Interviewer: The target is a Leptospira antitoxin component, a ribbon-helix-helix domain protein, and the site is a mostly helical surface. The binder is a nanobody, numbered sequentially along its chain.

Target sequence: MNSNLKEIDAVTEQLKSVQLALDYFKEKQLKRESVSEAAVEFVEKASLVLDRAERSEITLSEDQRRKIKNNLLKIRASLVKNQE

Starting nanobody: EVQLVESGGGVVQPGGSLRLSCAASGFTFGFASMYWYRQAAGIERELIASIIAGVRHNYVDSVKGRFTISRDNSENTMYLQMNSLRAEDTGLYYCAKNSLRRIPGSGRFKLVPDVWGQGTLVTVSS

Structure prediction before any mutation:
């Protein structure tokens, strides 16, 4: 009984952590501050969450996977463009 | 399971070159961020180079221009090309990967470097 609730909470916490990293990136962008550190934190967390889902350690909906992957690819591309 | 295996260390003269490899398995390699650390005797491990999300390369000042990090996704292998080696580069070289670790009581996760290889020894000596 409690293991199902703990699993749902763990997924929710991981998604929240990814969302907070995305929000931090957007905050830096709005303030016109360097985004490099925030982009690194987000892409690293997002890729780890997607990997856990790929290995079936957590369950993400198709919409959740798609949203995380789309943001990962966009922000990852900005890391390449901002590299001299 | 997740495994990292370093290779390519050896003995080389000052000014020489070595290429280290980090063979990776047990995770989706293409988007992973991966790190090179080194440890000289009596010193903490230090981060020297990284590939962020498979695309962004970073270096500490002491190795910029001498070391080049790269990866081959088809081989699931990260490389460190080390040129113009100096005696101060002597040490045990590790590749590493972060995991997500739950912060107790906070409902959040943090990145923790807790996946390591065994290390490969580099000795720069005349």
């Amino acid at each position: 009984m409690n293991s199902n609730l703990k699993e749902i909470d763990a997924v929710t916490e991981q998604l929240k952590s990814v969302q907070l990293a995305l929000d931090y990136f957007k905050e830096k962008q709005l303030k016109r501050e360097s985004v490099s550190e925030a982009a690194v934190e987000f892409v690293e967390k997002a890729s780890l969450v997607l990997d856990r889902a790929e290995r079936s350690e957590i369950t993400l909906s198709e919409d959740q996977r798609r949203k995380i992957k789309n943001n990962l690819l966009k922000i990852r591309a900005s890391l390449v463009k901002n590299q001299e | 399971e997740v495994q990292l295996v370093e290779s390519g260390g050896g003995v080389v003269q000052p000014g020489g070159s070595l290429r280290l490899s980090c063979a990776a398995s047990g995770f989706t390699f293409g988007f992973a961020s991966m790190y090179w650390y080194r440890q000289a005797a009596g010193i903490e491990r230090e981060l020297i180079a990284s590939i962020i999300a498979g695309v962004r390369h970073n270096y500490v000042d002491s190795v910029k221009g001498r070391f080049t990090i790269s990866r081959d996704n088809s081989e699931n292998t990260m490389y460190l090309q080390m040129n113009s080696l100096r005696a101060e580069d002597t040490g045990l070289y590790y590749c590493a990967k972060n995991s997500l670790r739950r912060i107790p009581g906070s409902g959040r996760f943090k990145l923790v470097p807790d996946v390591w290889g065994q290390g490969t020894l580099v000795t720069v000596s005349s």

Designer: Every structure and binding effect here comes from computation, with nothing measured in an assay.

Interviewer: I52L in the binder's CDR2: keep or toss?

Designer: Keep; predicted binding improves, so it carries forward. Both side chains rest against target V40, while binder R56 loses its packing with target Q83. Leucine may fit this hydrophobic spot better, though the contacts don't explain the gain.

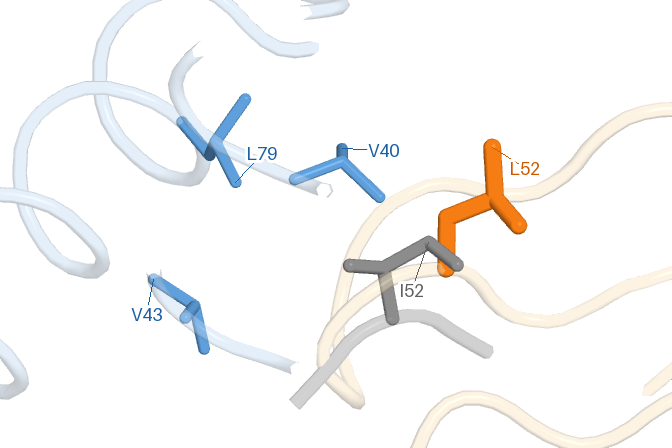
I52L near target V40, V43 and L79, with the old side chain gray, the new one orange and target residues blue. These views use one predicted model apiece and draw its polar contacts as dashes; some don't hold up in repeat predictions, and the text doesn't count them.

Interviewer: How does H57Q, also in CDR2, change affinity?

Designer: The prediction leaves it about unchanged, so histidine stays. It only grazes target Q83, and glutamine finds no lasting partner, suggesting that little depends on this contact.

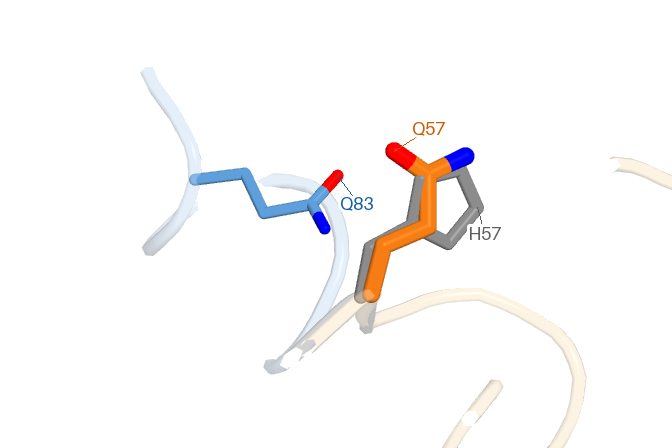
H57Q beside target Q83.

Interviewer: Would the nanobody bind better or worse after Y35N in CDR1 and G107H in CDR3?

Designer: Worse, by prediction. Position 35 loses its light touch on target E44, and position 107 trades faint contacts with target E13 and K16 for others with L20 and E41. Packing elsewhere is reshuffled, with binder S33 no longer resting on E44. Neither mutation can be blamed alone.

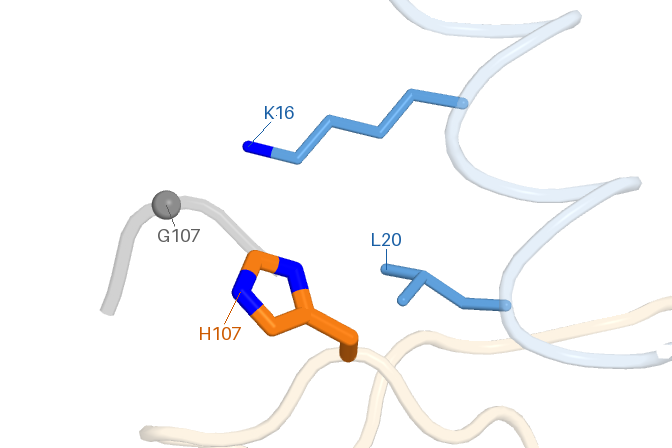
G107H near target K16 and L20, with the old binder laid onto the new pose.

Interviewer: What consequence does F109R in CDR3 have?

Designer: Modelled binding becomes weaker. Phenylalanine lies against target E13 and Q14, with backbone hydrogen bonds to S17 and K45. Arginine makes a salt bridge with E13, but the S17 bond disappears. The charge pairing may not repay that loss.

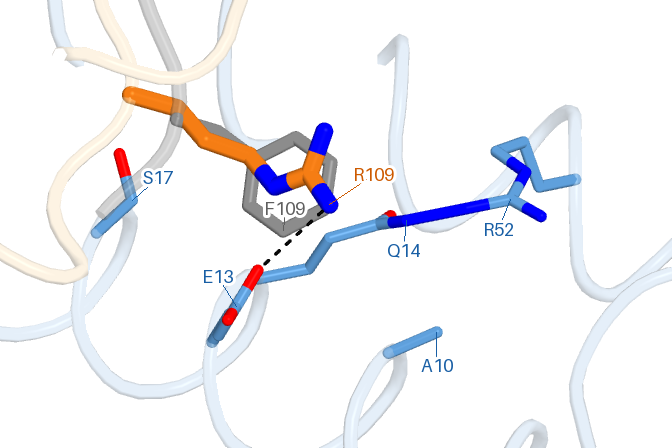
F109R among target A10, E13, Q14, S17 and R52.

Interviewer: If G30M in CDR1 were the only difference from the best design so far, would binding remain the same?

Designer: No, it is predicted to increase, and G30M joins I52L. The backbone hydrogen bond to target R76 persists, and methionine adds packing against that residue. Arginine's long hydrocarbon stem offers a surface that glycine cannot cover, which plausibly explains the gain.

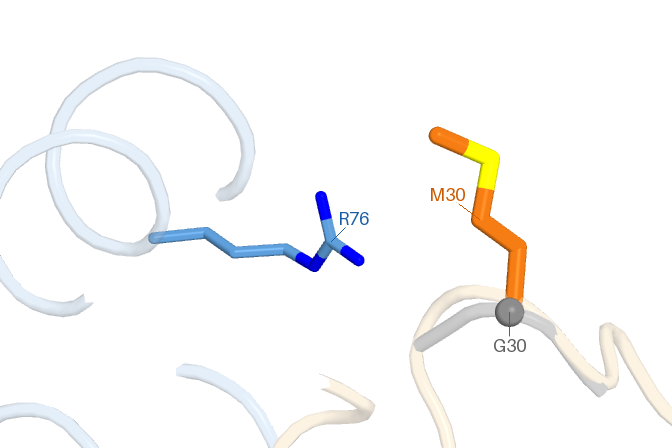
G30M beside target R76.

Interviewer: Does K97Y in CDR3 tend to improve or spoil binding?

Designer: It spoils predicted binding badly. Tyrosine settles against target L48, which lysine only brushes, but neighbouring binder N98 loses its hydrogen bond and packing with target E44. The ring seems to gain hydrophobic contact at the expense of a more valuable polar one.

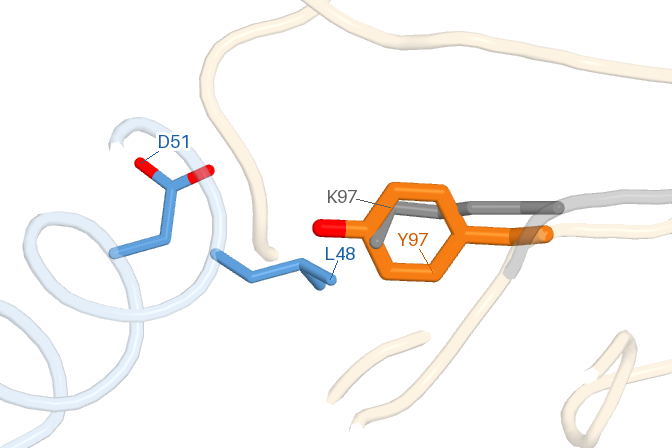
K97Y near target L48 and D51.

Interviewer: N98Y, next along CDR3: keep or toss?

Designer: Toss; computed binding is far worse. Asparagine's small amide hydrogen-bonds to target E44 and sits snugly against it, whereas tyrosine hardly meets it. Binder F109 also loses its backbone bonds to target S17 and K45, suggesting that the bulk disturbs the wider loop.

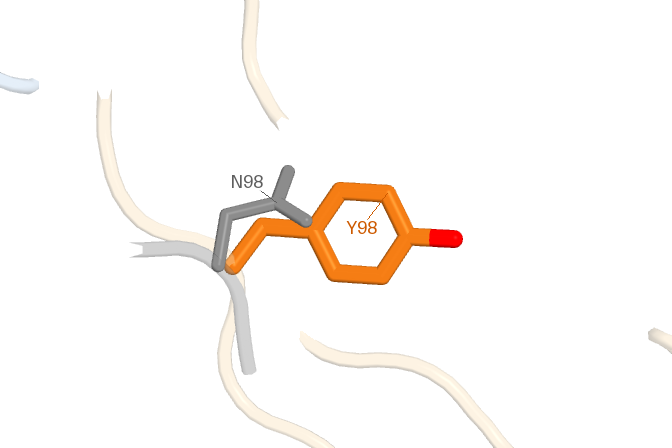
N98Y with the old binder laid onto the new pose and no target residue close enough to draw.

Interviewer: How does F27P in CDR1 change affinity?

Designer: It is expected to lower it. Proline sits more closely against target D51 than phenylalanine does, and binder T28 gains packing too. However, binder G26 loses its backbone bond to target R55, and binder M30 its packing with target R76. Proline's rigid backbone may reshape the loop unfavorably.

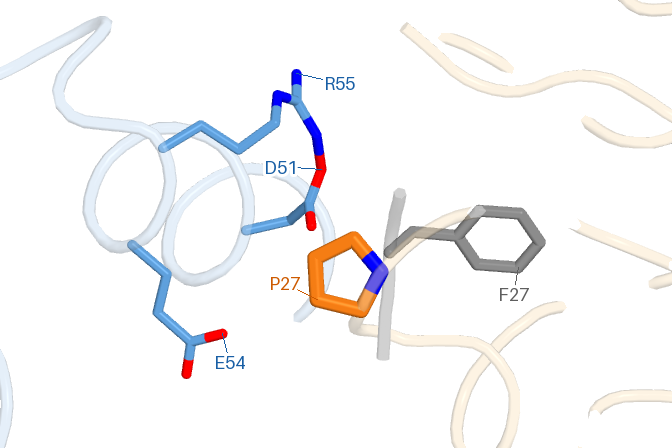
F27P near target D51, E54 and R55.

Interviewer: Would binding be better or worse after G26E in CDR1 with S99L in CDR3?

Designer: Far worse, as modelled. Position 26 loses its backbone bond to target R55, position 99 its slight contact with target L48, and neither new residue finds a steady partner. Binder N98 also stops packing against target E44. The mutations' effects can't be separated.

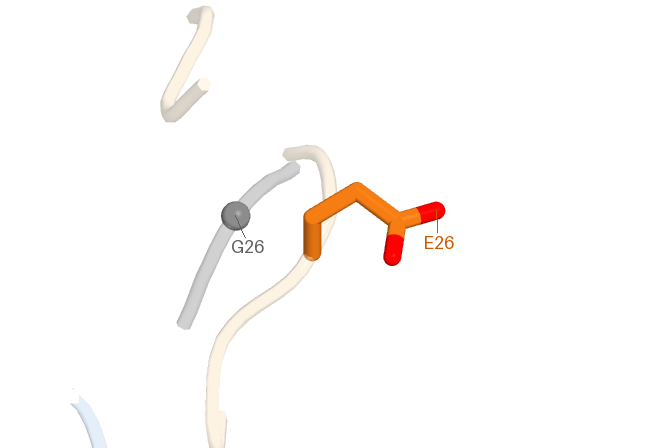
G26E, with no target residue near enough to draw.

Interviewer: What does L100Y in CDR3 do to binding?

Designer: Predicted binding weakens. Leucine lies against target K45 and L48, with a backbone bond to R52. Tyrosine keeps L48 and exchanges the others for Q14 and V49. Meanwhile binder R102 loses its salt bridge to target E13, and binder N98 its packing with target E44. The larger ring may displace its neighbours.

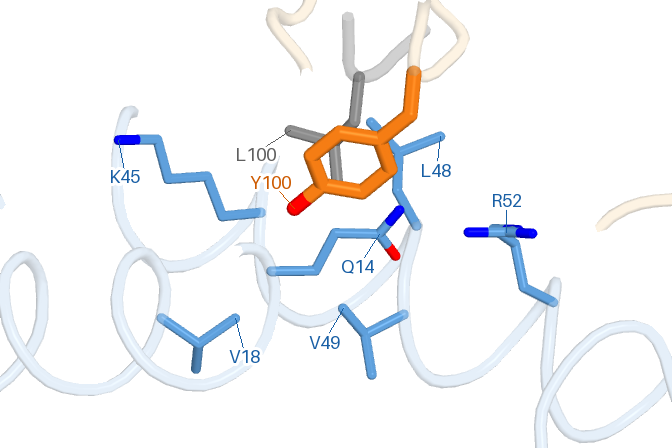
L100Y among target Q14, V18, K45, L48, V49 and R52.

Interviewer: If Y35N and the CDR3 mutation R108S were the only differences from the best design so far, would binding hold steady?

Designer: No, it is predicted to fall sharply. Position 35 again loses target E44, while position 108 goes from skimming target S17 and L20 to skimming E37. The whole binder shifts, giving up some contacts with target R76. Both variants containing Y35N fare worse, but neither isolates it.

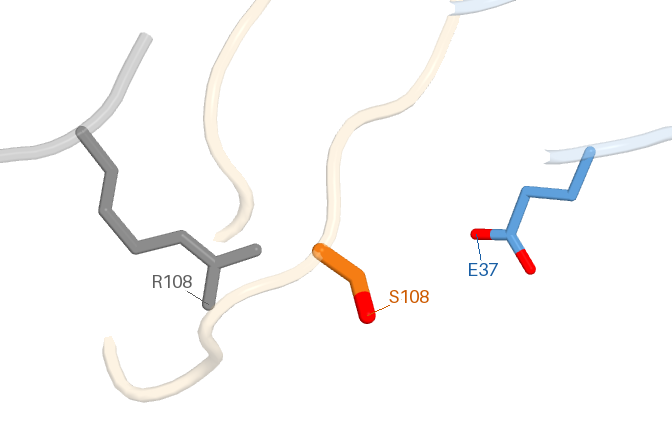
R108S near target E37, with the old binder laid onto the new pose.

Interviewer: Do V55T in CDR2 and K97L in CDR3 together improve or spoil binding?

Designer: They spoil it severely in the prediction, and the variant cannot be placed reliably. Valine covers target L79 and V80, with a backbone bond to Q83, while lysine lightly touches target L48. Threonine's hydroxyl may suit valine's hydrophobic patch poorly, but K97L could also be responsible, since K97Y alone is so costly.

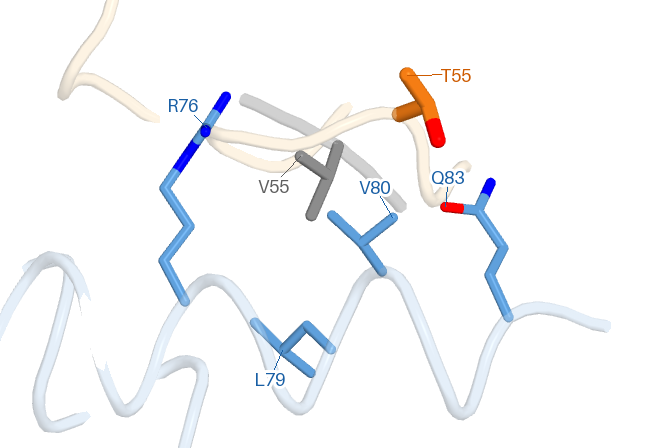
V55T near target R76, L79, V80 and Q83, with the variant laid onto the earlier design's pose.

Interviewer: F31G in CDR1 together with N98Y: keep or toss?

Designer: Toss; predicted binding is far worse, with no trustworthy arrangement of the complex. Glycine removes the ring that covers target L72, L73 and R76, and tyrosine replaces the amide bonded to target E44. N98Y is already very damaging alone, so the cost of F31G remains unknown.

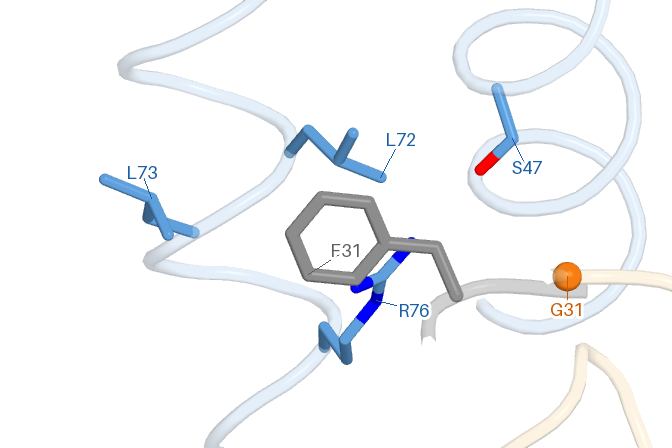
F31G near target S47, L72, L73 and R76.

Interviewer: How does S33Y in CDR1 change affinity?

Designer: Computed affinity drops greatly. Serine hydrogen-bonds to target E44 and nestles against it; with tyrosine, the binder's placement becomes uncertain. There is probably too little room for a ring.

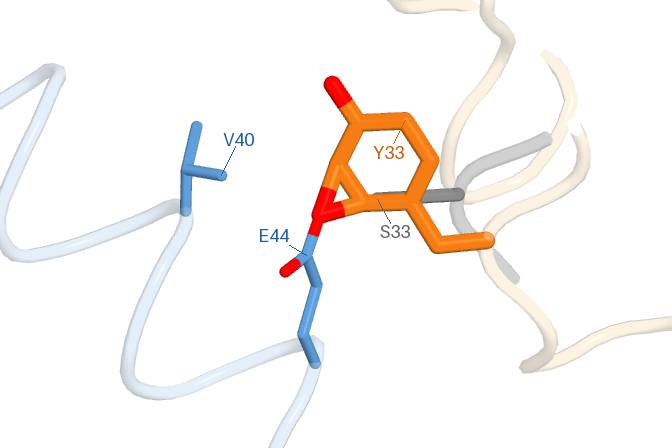
S33Y near target V40 and E44.

Interviewer: Would binding be better or worse after G26I in CDR1 with F109A in CDR3?

Designer: Better, by prediction, so both carry forward. Isoleucine only grazes target D51 and R55, but binder S25 takes over glycine's backbone bond to R55, and binder F27 gains one to D51. Binder T28 loses its bonds to D51, and binder M30 its packing with target R76. Alanine keeps the packing with target Q14 and the backbone bond to S17, while giving up E13 and K45. Binder E1 also approaches the like-charged target E57. These mixed changes don't clearly explain the gain, and neither mutation earns the credit alone.

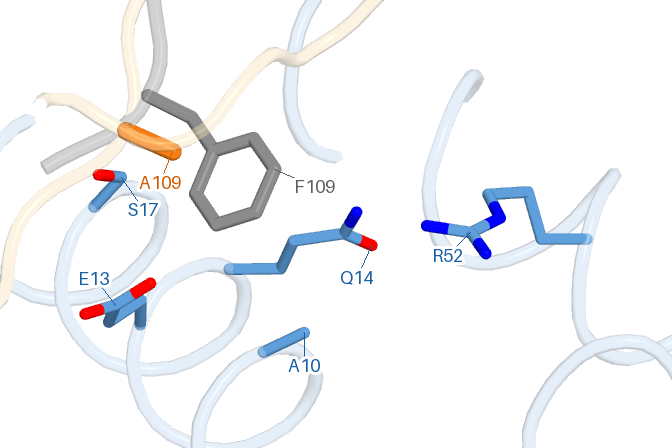
F109A among target A10, E13, Q14, S17 and R52.

Interviewer: What consequence does R108I in CDR3 have?

Designer: Essentially none for predicted binding, so arginine stays. Both residues lean on target L20. Isoleucine also meets target S17, and binder A109 gains a backbone-to-backbone bond with target E13, but the added contacts bring no evident benefit.

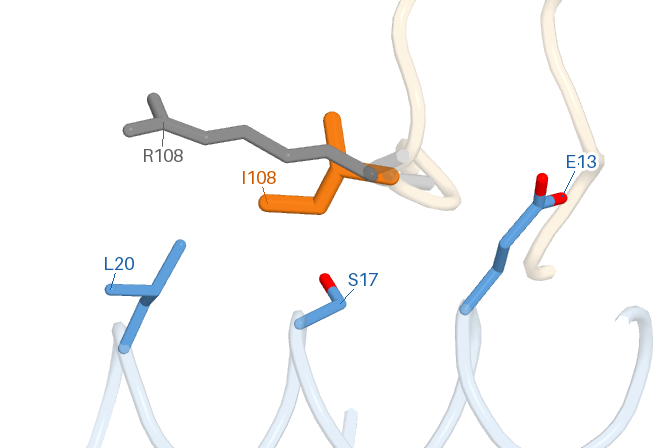
R108I near target E13, S17 and L20.

Interviewer: Which design is best overall?

Designer: The one carrying I52L, G30M, G26I and F109A. Its predicted binding is far better than the start's, with moderate confidence in the modelled interface.

Final sequence: EVQLVESGGGVVQPGGSLRLSCAASIFTFMFASMYWYRQAAGIERELIASILAGVRHNYVDSVKGRFTISRDNSENTMYLQMNSLRAEDTGLYYCAKNSLRRIPGSGRAKLVPDVWGQGTLVTVSS

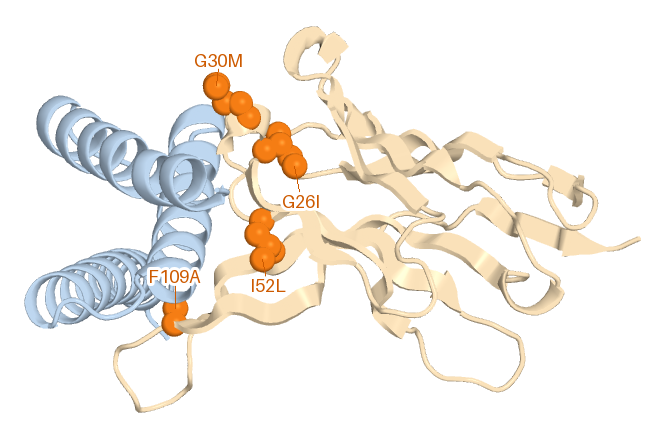
The final complex, with the target pale blue, the binder pale orange and side chains that differ from the start as orange spheres.

Interviewer: What does this target want from a binder?

Designer: The predictions favor small polar side chains at binder positions 33 and 98, facing target E44. Around them they favor hydrophobic residues: leucine at 52 against target V40, and methionine at 30 beside target R76, although its packing there does not persist. Binder F31 covers target L72 and L73, and binder V55 covers target L79 and V80, though neither is varied alone.

In CDR3, they favor leucine over tyrosine at 100, with binder R102 paired to target E13. Position 109 can be small, at least alongside G26I, with its backbone bond to target S17 intact. They disfavor arginine at 109, proline at 27 and, most strongly, tyrosine at 33, 97 or 98, where bulk appears to disrupt the contacts with target E44.